# Mutations in a minibinder for a Leifsonia helix-turn-helix domain-containing protein

The target was a helix-turn-helix domain-containing protein from Leifsonia.

Target sequence: MRSFLSVNEAADELRVQPRTVRDYIRSGRLAATRIGKQYRIRVEDLRLLTGAPASAPTTVAGDGAATTATVILDIDAHDSSIAERLTTLVTAQGFVSGVDAHLSRAAGSRTLRVILSGSAGSVLEAASTIHRAVEAIHA

Starting binder sequence: MEKKLIKEFNKVIKEKSKEARKLFKEYEKNPGKNKKEYKKKLILLYVELLEIALKFMRELEKNRASEKTKESFKRIMKAPFKKIKELIDKV

Co-folded model of the target and the binder:
């Protein structure tokens, strides 16, 4: 039978402060049901949190893939035309592969950071394709 | 018109698939001498098709296409993109 824990009980189980548990709930790392002003946390959801380090958001939306991956590509985008083309390429490749692709640029940097996450097979394939495309565009 | 957009995309993907097969066939006539050049041409063709696919996806979004239509669009892309990637790997 399923059992439920309060925030305080979950905090005791995780060996953290209750505030930390509430932060996990607010961030979506820990599923909880709200009844009035109280949270009820399923024991099975707590076990998922402790069994899987919650550093990567890949498995939250995942389809139960056995292996997940996160790959970071830092691509030289010294030209605004190249940066625009790379942004389009990465966005399209993420769409085609079903991989989460996040792009960012550090302040003052000419480097475009691409973070790919999802199933390992899809991520590695997408990363390889993007790399080969970058080399072809720069040549 | 979602149906018209899907039909137009199908036409483009067929044209690019044909171009990719033509490039690979030309490579096969003299493998090894122009390997780098043909591999680059196939990769750039793949990139061009990705750019076109994103343009069509954005048009579908702009026209408020259903999730079912968006999934149909993704399904249409799977085999041709996989095939062109296989040709790239063979070079």
């Amino acid at each position: 039978m399923r059992s439920f824990l309060s925030v305080n009980e979950a905090a005791d189980e995780l060996r953290v402060q209750p505030r930390t548990v509430r932060d996990y709930i607010r961030s979506g790392r820990l599923a909880a049901t709200r009844i009035g002003k109280q949270y009820r946390i399923r024991v099975e959801d707590l076990r998922l949190l402790t069994g899987a380090p919650a550093s990567a958001p890949t498995t939250v939306a995942g389809d139960g893939a056995a292996t997940t991956a996160t790959v970071i590509l830092d691509i030289d985008a010294h030209d605004s035309s190249i940066a625009e083309r790379l942004t389009t390429l990465v966005t399209a490749q993420g769409f085609v592969s079903g991989v989460d692709a996040h792009l960012s640029r550090a302040a003052g940097s000419r480097t475009l950071r691409v973070i790919l996450s999802g199933s390992a097979g899809s991520v590695l394939e997408a990363a390889s394709t993007i790399h080969r495309a970058v080399e072809a565009i720069h040549a | 018109m979602e149906k018209k957009l899907i039909k137009e995309f199908n036409k483009v993907i067929k044209e690019k698939s044909k171009e990719a097969r033509k490039l690979f066939k030309e490579y096969e006539k003299n493998p090894g001498k122009n390997k780098k050049e043909y591999k680059k041409k196939l990769i750039l063709l793949y990139v061009e098709l990705l750019e076109i696919a994103l343009k069509f996806m954005r048009e579908l979004e702009k026209n408020r296409a259903s999730e079912k239509t968006k999934e149909s669009f993704k399904r249409i892309m799977k085999a041709p993109f996989k095939k062109i990637k296989e040709l790239i790997d063979k070079v």

All structures and effects on binding reported here came from computation, not experiment.

## Trial 1: L50→I and L54→F

For L50→I with L54→F, the predicted verdict was impaired binding. Both leucines lay on the binder's second helix, L50 against target A92 and V96, and L54 against target T88 and T91. The variant could not be placed reliably. Branching near the backbone at 50 or aromatic bulk at 54 may have spoiled the fit, and the starting design remained the parent.

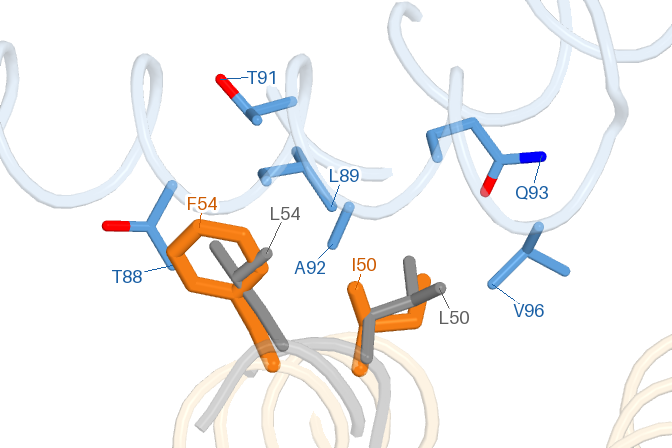
L50→I and L54→F near target T88, T91, A92 and V96, with old side chains gray, new ones orange and target residues blue. Only one of the repeated predictions is pictured each time, with dashes for its possible hydrogen bonds; the discussion ignores those that don't recur across predictions.

## Trial 2: E51→Y

The sequence containing E51→Y was predicted to bind far more loosely. On the second helix, E51 had rested against target R85 and T88 and formed a salt bridge with the arginine. No dependable complex emerged with tyrosine, plausibly because a bulky neutral ring could not replace that charge pairing.

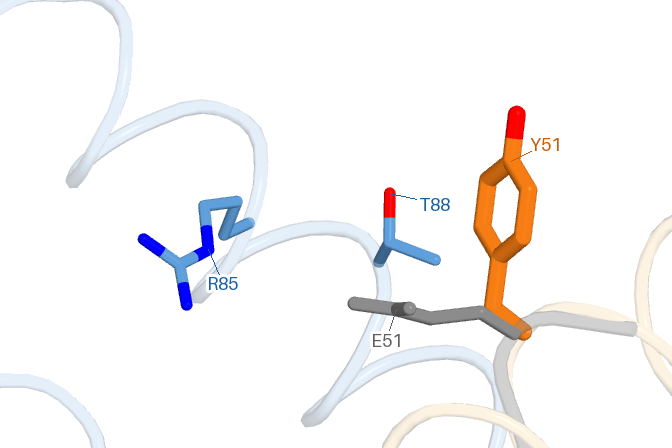
E51→Y beside target R85 and T88.

## Trial 3: V47→L

Set against the parent, the V47→L variant was a much weaker binder in the model. V47, also on the second helix, had fitted against target L89 and A133. With leucine the binding geometry became uncertain, suggesting that a longer side chain was hard to accommodate even when it stayed hydrophobic.

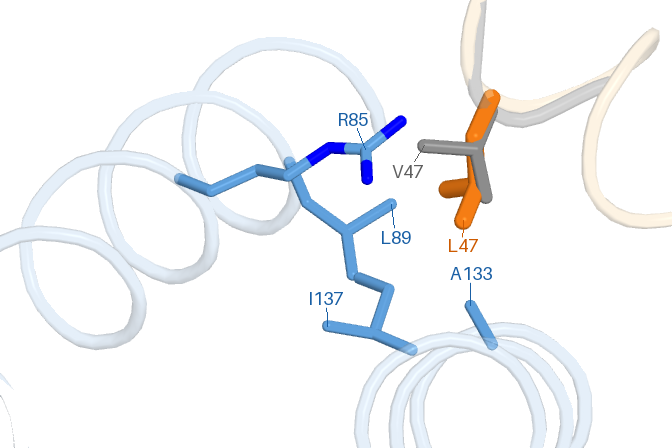
V47→L near target L89 and A133, with the variant laid onto the parent's pose.

## Trial 4: L54→V

With L54→V, predicted engagement with the target faded. Leucine had covered target T88 and T91, whose methyl groups can support nonpolar packing. The shorter valine may have failed to reach them, although the modelled complex was too uncertain to show this.

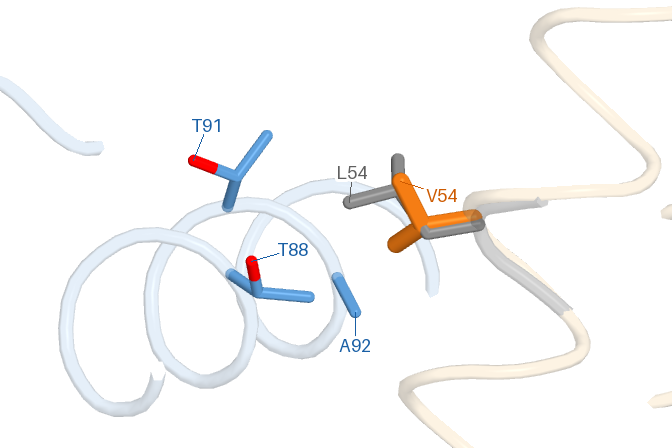
L54→V near target T88 and T91, with the variant laid onto the parent's pose.

## Trial 5: A53→Y and F81→L

Together, A53→Y and F81→L amounted to a predicted gain for binding. On the third helix, F81 had touched target V96, whereas leucine reached both A92 and V96, perhaps because it fitted this nonpolar patch more readily than a rigid ring. Position 53, on the second helix, made no lasting target contact before or after.

The binder also shifted. Its K40 gained a hydrogen bond to the backbone of target I137, its V47 met target R85, and its I43 left target R132, A133 and A136 for I137. Neither mutation could be credited alone, and both passed into the new parent.

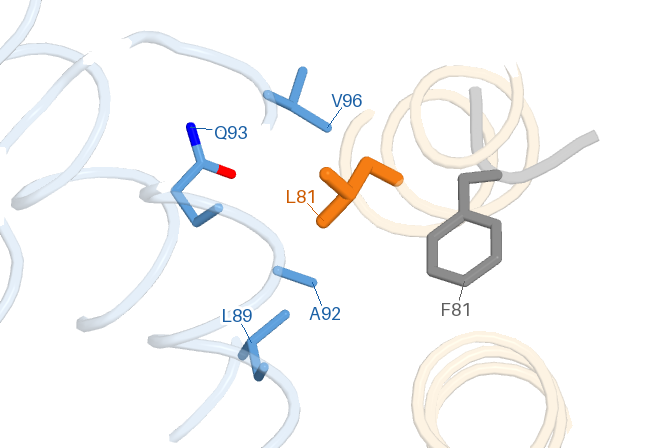
F81→L near target A92 and V96, with the old binder laid onto the new pose.

## Trial 6: K85→M

Predicted binding went down sharply with K85→M. In the parent, this third-helix lysine formed a salt bridge with target E125. Methionine offered similar length without the charge or the ability to donate hydrogen bonds, and its placement on the target was unresolved. The site therefore seemed to need a polar partner.

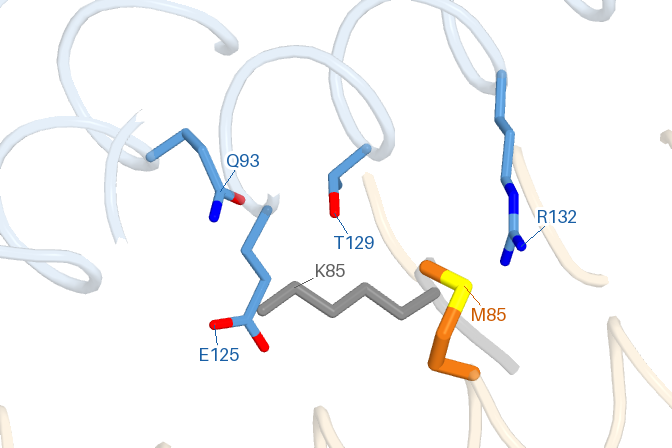
Binder K85→M near target E125, T129 and R132.

## Trial 7: L50→D and L81→M

The computed verdict on L50→D with L81→M was a severely impaired binder. Both leucines had contacted target A92, and L81 also touched V96. The variant had no trustworthy bound arrangement. Burying a charged aspartate against a nonpolar surface was the likelier cause, though this trial alone could not separate the two mutations.

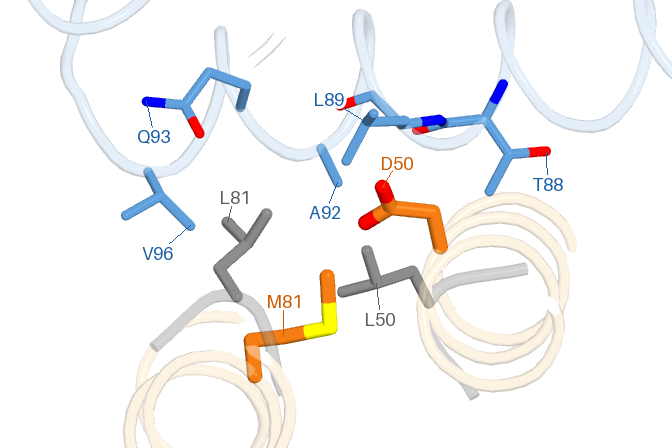
L50→D and L81→M near target A92 and V96, with the variant laid onto the parent's pose.

## Trial 8: V47→Y

The sequence containing V47→Y was expected to bind more loosely. Tyrosine kept the contacts that valine now made with target R85 and T88. Elsewhere, binder L50 and E51 gained contact with target T88, and binder I88 with target A136, but binder K40, I43 and L44 all lost hold of target I137. As with leucine, extra bulk at 47 appeared to disturb the fit.

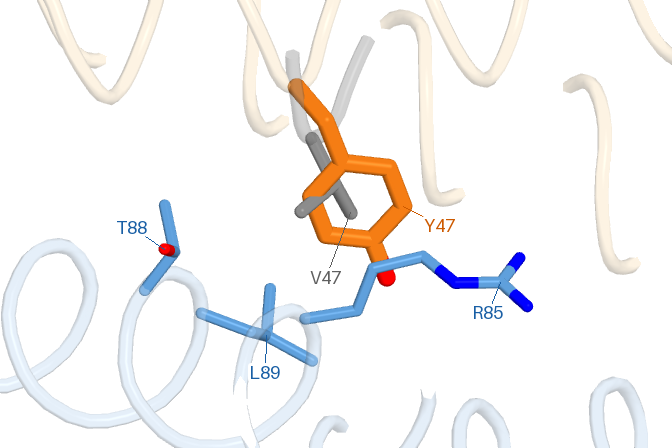
V47→Y beside target R85, T88 and L89.

## Trial 9: L81→W

Relative to the parent, L81→W gave a far weaker predicted binder. Leucine had sat against target A92 and V96, while the tryptophan variant found no convincing position. The large indole ring probably exceeded the available space.

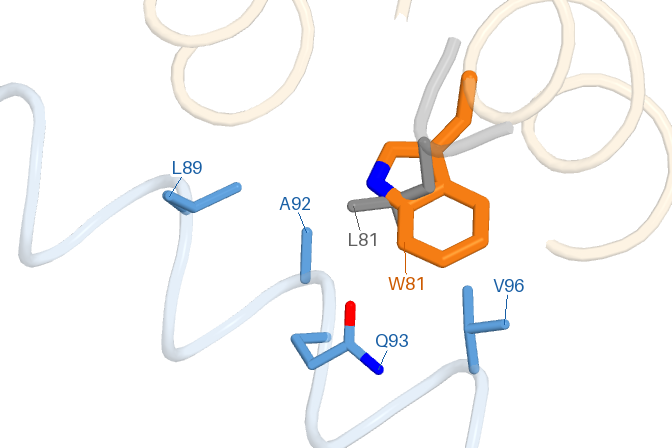
L81→W near target A92 and V96, with the variant laid onto the parent's pose.

## Trial 10: E51→Q and L81→N

Modelled engagement faded markedly with E51→Q and L81→N, and no reliable complex was obtained. In this parent E51 only grazed target T88, while L81 lay against target A92 and V96. A polar amide would suit that nonpolar patch poorly, although the lost charge at 51 may also have mattered.

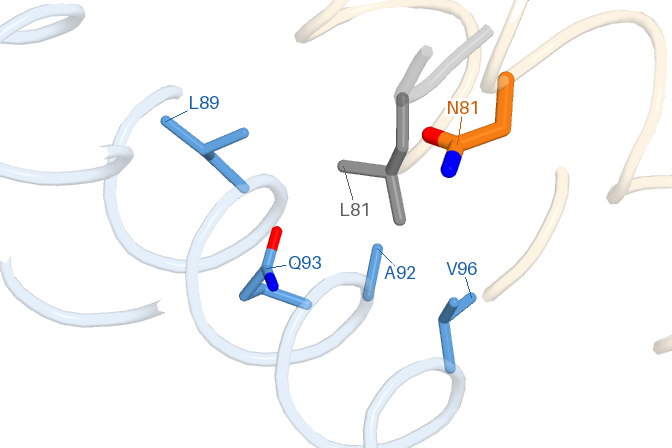
L81→N near target A92 and V96, with the variant laid onto the parent's pose.

## Trial 11: L50→Y and M77→V

The combination of L50→Y and M77→V represented a predicted loss for binding. L50 had touched target A92, and M77, on the third helix, had touched target F95. The variant's geometry was uncertain, so crowding by tyrosine and the shorter reach of valine both remained possible explanations.

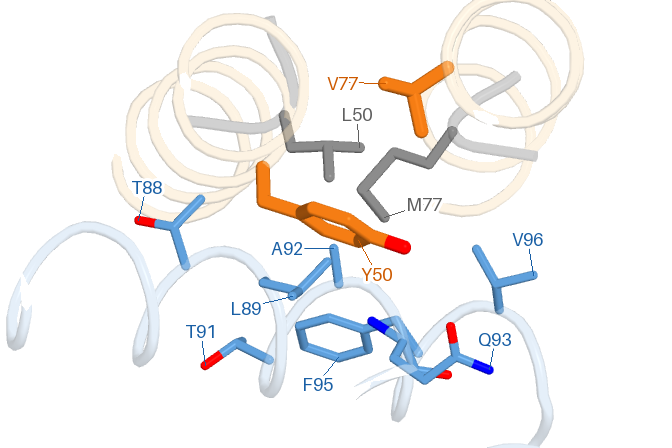
L50→Y and M77→V near target A92, F95 and V96, with the variant laid onto the parent's pose.

## Trial 12: L81→M

With L81→M alone, predicted binding stayed about level. Methionine kept leucine's contact with target A92 and exchanged V96 for target L89 and Q93. A flexible hydrophobic side chain of similar size thus seemed acceptable, which pointed to L50→D as the main liability in trial 7. The parent kept leucine.

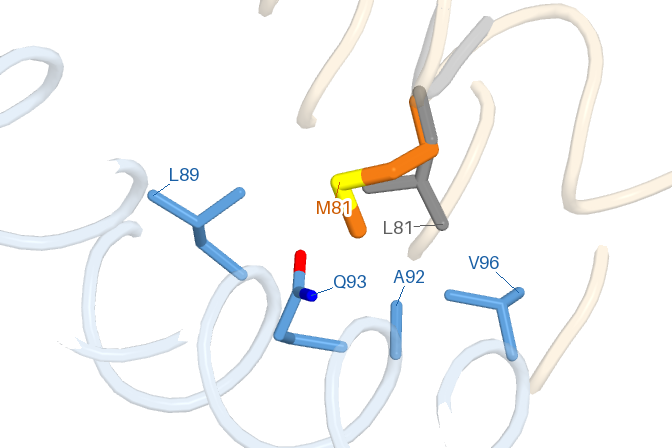
L81→M near target L89, A92, Q93 and V96, with the old binder laid onto the new pose.

## Trial 13: I84→M

For I84→M, the predicted verdict was an improved binder. The third-helix isoleucine had only brushed target L89, and methionine made no persistent contact, so direct packing did not explain the result. The binder did move. Its K40 met target A136 and transferred its hydrogen bond from the backbone of I137 to that of A139. Binder I43 left target I137, binder V47 left target R85, and binder K39 approached the like-charged target R132. The effect was presumably indirect, and this variant became the parent.

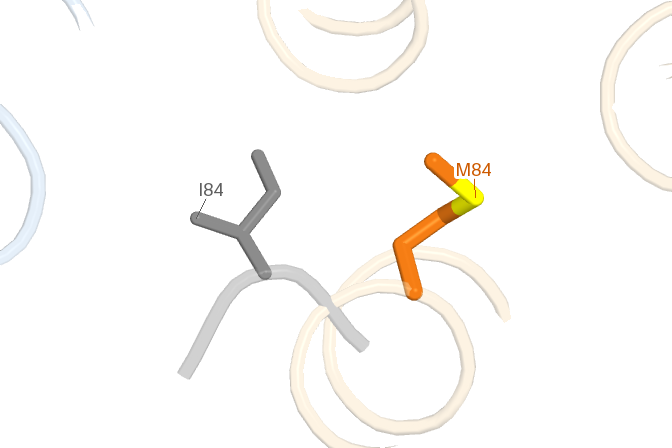
I84→M, with the old binder laid onto the new pose and no target residue close enough to draw.

## Trial 14: E28→L and R58→N

The sequence containing E28→L and R58→N was predicted to bind about as tightly as the parent. Position 28, on the first helix, had no stable target contact with either side chain. On the second helix, asparagine gave up only the marginal contact of R58 with target T88. Both positions seemed peripheral, and neither mutation was retained.

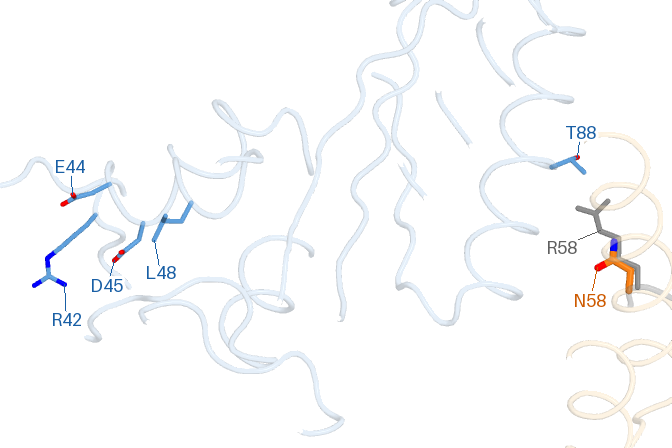
R58→N with target R42, E44, D45, L48 and T88.

## Trial 15: K40→R

Compared with the parent, the K40→R variant was a stronger binder in the model. Early in the second helix, lysine had lain against target A136 and A139 and donated a hydrogen bond to the backbone of A139. Arginine preserved these contacts and added a hydrogen bond to the backbone of A136. Its broad guanidinium group probably suited the carbonyls where the target helix gave way to a loop. R40 was carried forward.

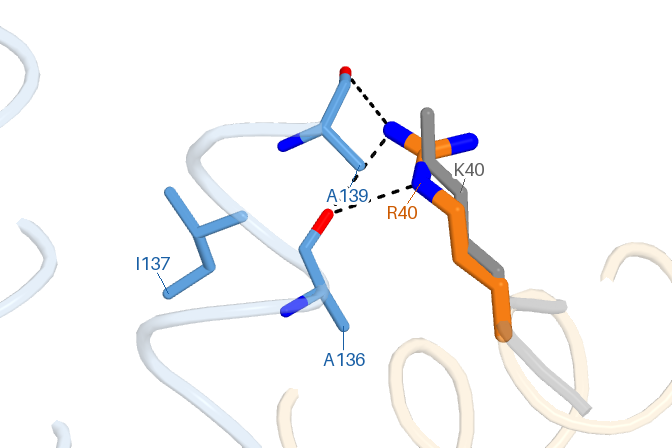
K40→R beside target A136, I137 and A139.

## Trial 16: E51→K and L81→N

Under E51→K with L81→N, predicted engagement fell away steeply, leaving no credible bound arrangement. In this parent E51 touched target R85 and T88 and again formed its salt bridge, while L81 contacted target V96. Lysine would set a positive charge beside the arginine, and asparagine would weaken nonpolar packing. Either could have been responsible.

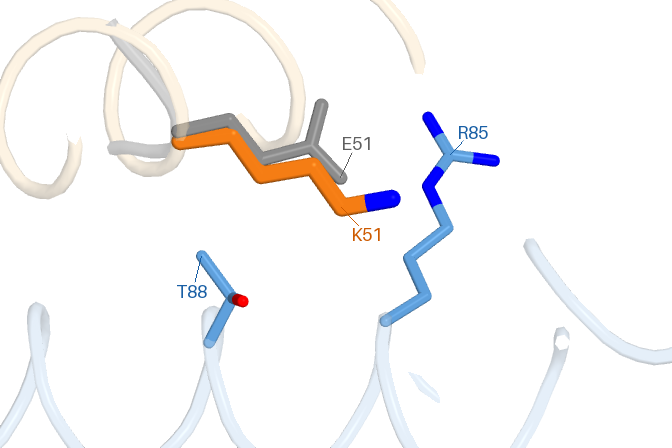
E51→K beside target R85 and T88, with the variant laid onto the parent's pose.

## Trial 17: I88→V

I88→V was of little consequence for predicted binding. At this third-helix position, isoleucine and valine alike only skimmed target R132, so the missing methyl group probably contributed little. Binder K85 gained packing and a hydrogen bond with target T129, without clear benefit. The parent was unchanged.

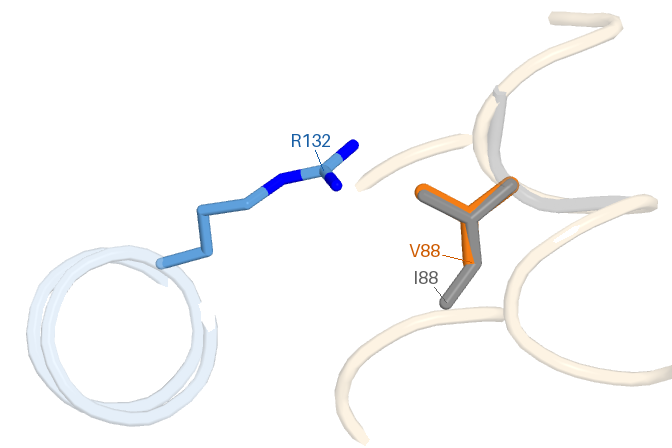
Binder I88→V near target R132, with the old binder laid onto the new pose.

## Trial 18: M57→K and K85→H

Predicted binding went up with M57→K and K85→H. On the second helix, M57 had no regular target contact in the parent, whereas lysine lay against target F95, presumably through its long aliphatic stem. Histidine gave up the salt bridge from K85 to target E125, but rested on target T129 and formed a hydrogen bond with R132. Given the methionine result, position 85 seemed to need polar bonding more than that particular salt bridge.

Binder K39 also ceased to crowd the like-charged target R132, while binder K74 lost a hydrogen bond to the backbone of target F95. The two mutations could not be assessed separately, and both entered the parent.

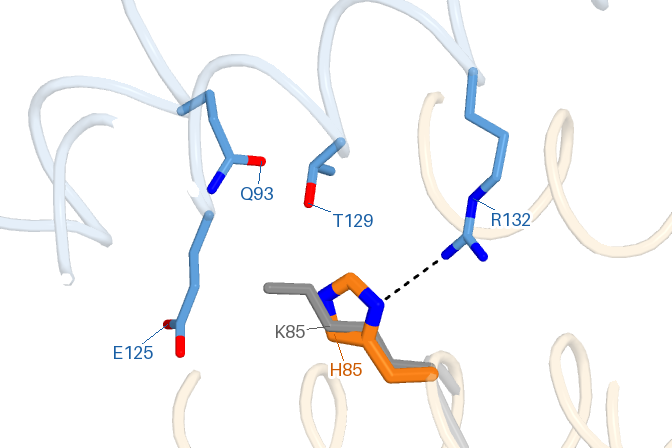
Binder K85→H near target E125, T129 and R132.

## Trial 19: E51→R and L81→A

For E51→R with L81→A, the computed verdict was greatly impaired binding, and the complex could not be modelled dependably. Arginine replaced the salt-bridge partner of target R85 with a like charge, while alanine removed most of the side chain that had reached target V96. Both changes plausibly contributed.

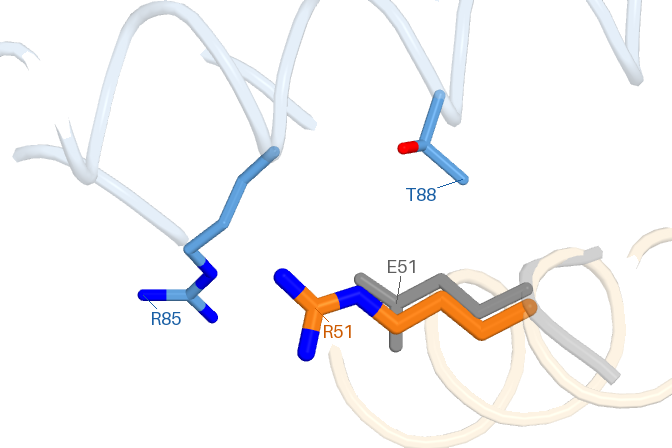
E51→R beside target R85 and T88.

## The resulting design and the target's preferences

The best design came from trial 18 and carried K40→R, A53→Y, M57→K, F81→L, I84→M and K85→H. Its predicted binding was far better than that of the starting design, and its interface was modelled with confidence.

Final binder sequence: MEKKLIKEFNKVIKEKSKEARKLFKEYEKNPGKNKKEYKRKLILLYVELLEIYLKFKRELEKNRASEKTKESFKRIMKAPLKKMHELIDKV

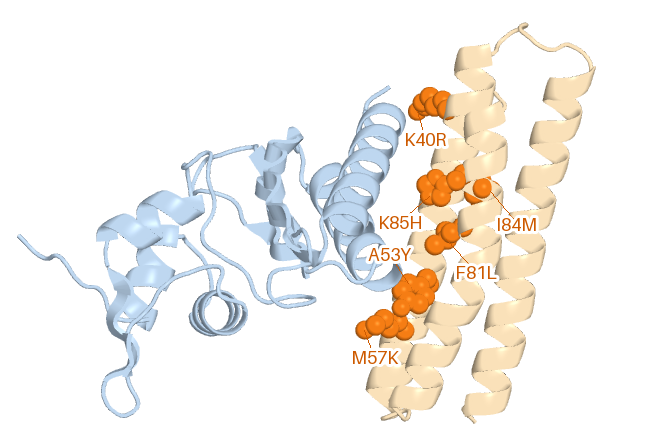
The final complex, with the target pale blue, the binder pale orange and side chains that differ from the start shown as orange spheres.

The predictions favored a largely hydrophobic face built from the binder's second and third helices. Binder L50, Y53, L54, K57, K74 and L81 together covered target T88, T91, A92, Q93, F95 and V96. Binder I43 and L44 covered target R132, A133, A136 and I137, and binder Y46 touched target T129 and hydrogen-bonded to Q93. Size appeared to matter: the models preferred valine at binder position 47, leucine at 50 and 54, and leucine or methionine at 81. Methionine was favored at 84, despite making no steady contact.

Around this face, the predictions favored polar partners for the target. These were arginine at binder position 40 for the backbone of target A136 and A139, glutamate at 51 for target R85, and a hydrogen-bonding residue such as histidine at 85 near target T129 and R132. Binder D89, which was never varied, formed a salt bridge with target R132.

The predictions argued against enlarging binder position 47, shortening 54, and placing tyrosine at 51, tryptophan at 81 or methionine at 85. They also disfavored a charge at 50, a positive charge at 51, and a polar or very small residue at 81, although those changes were tested only in combination.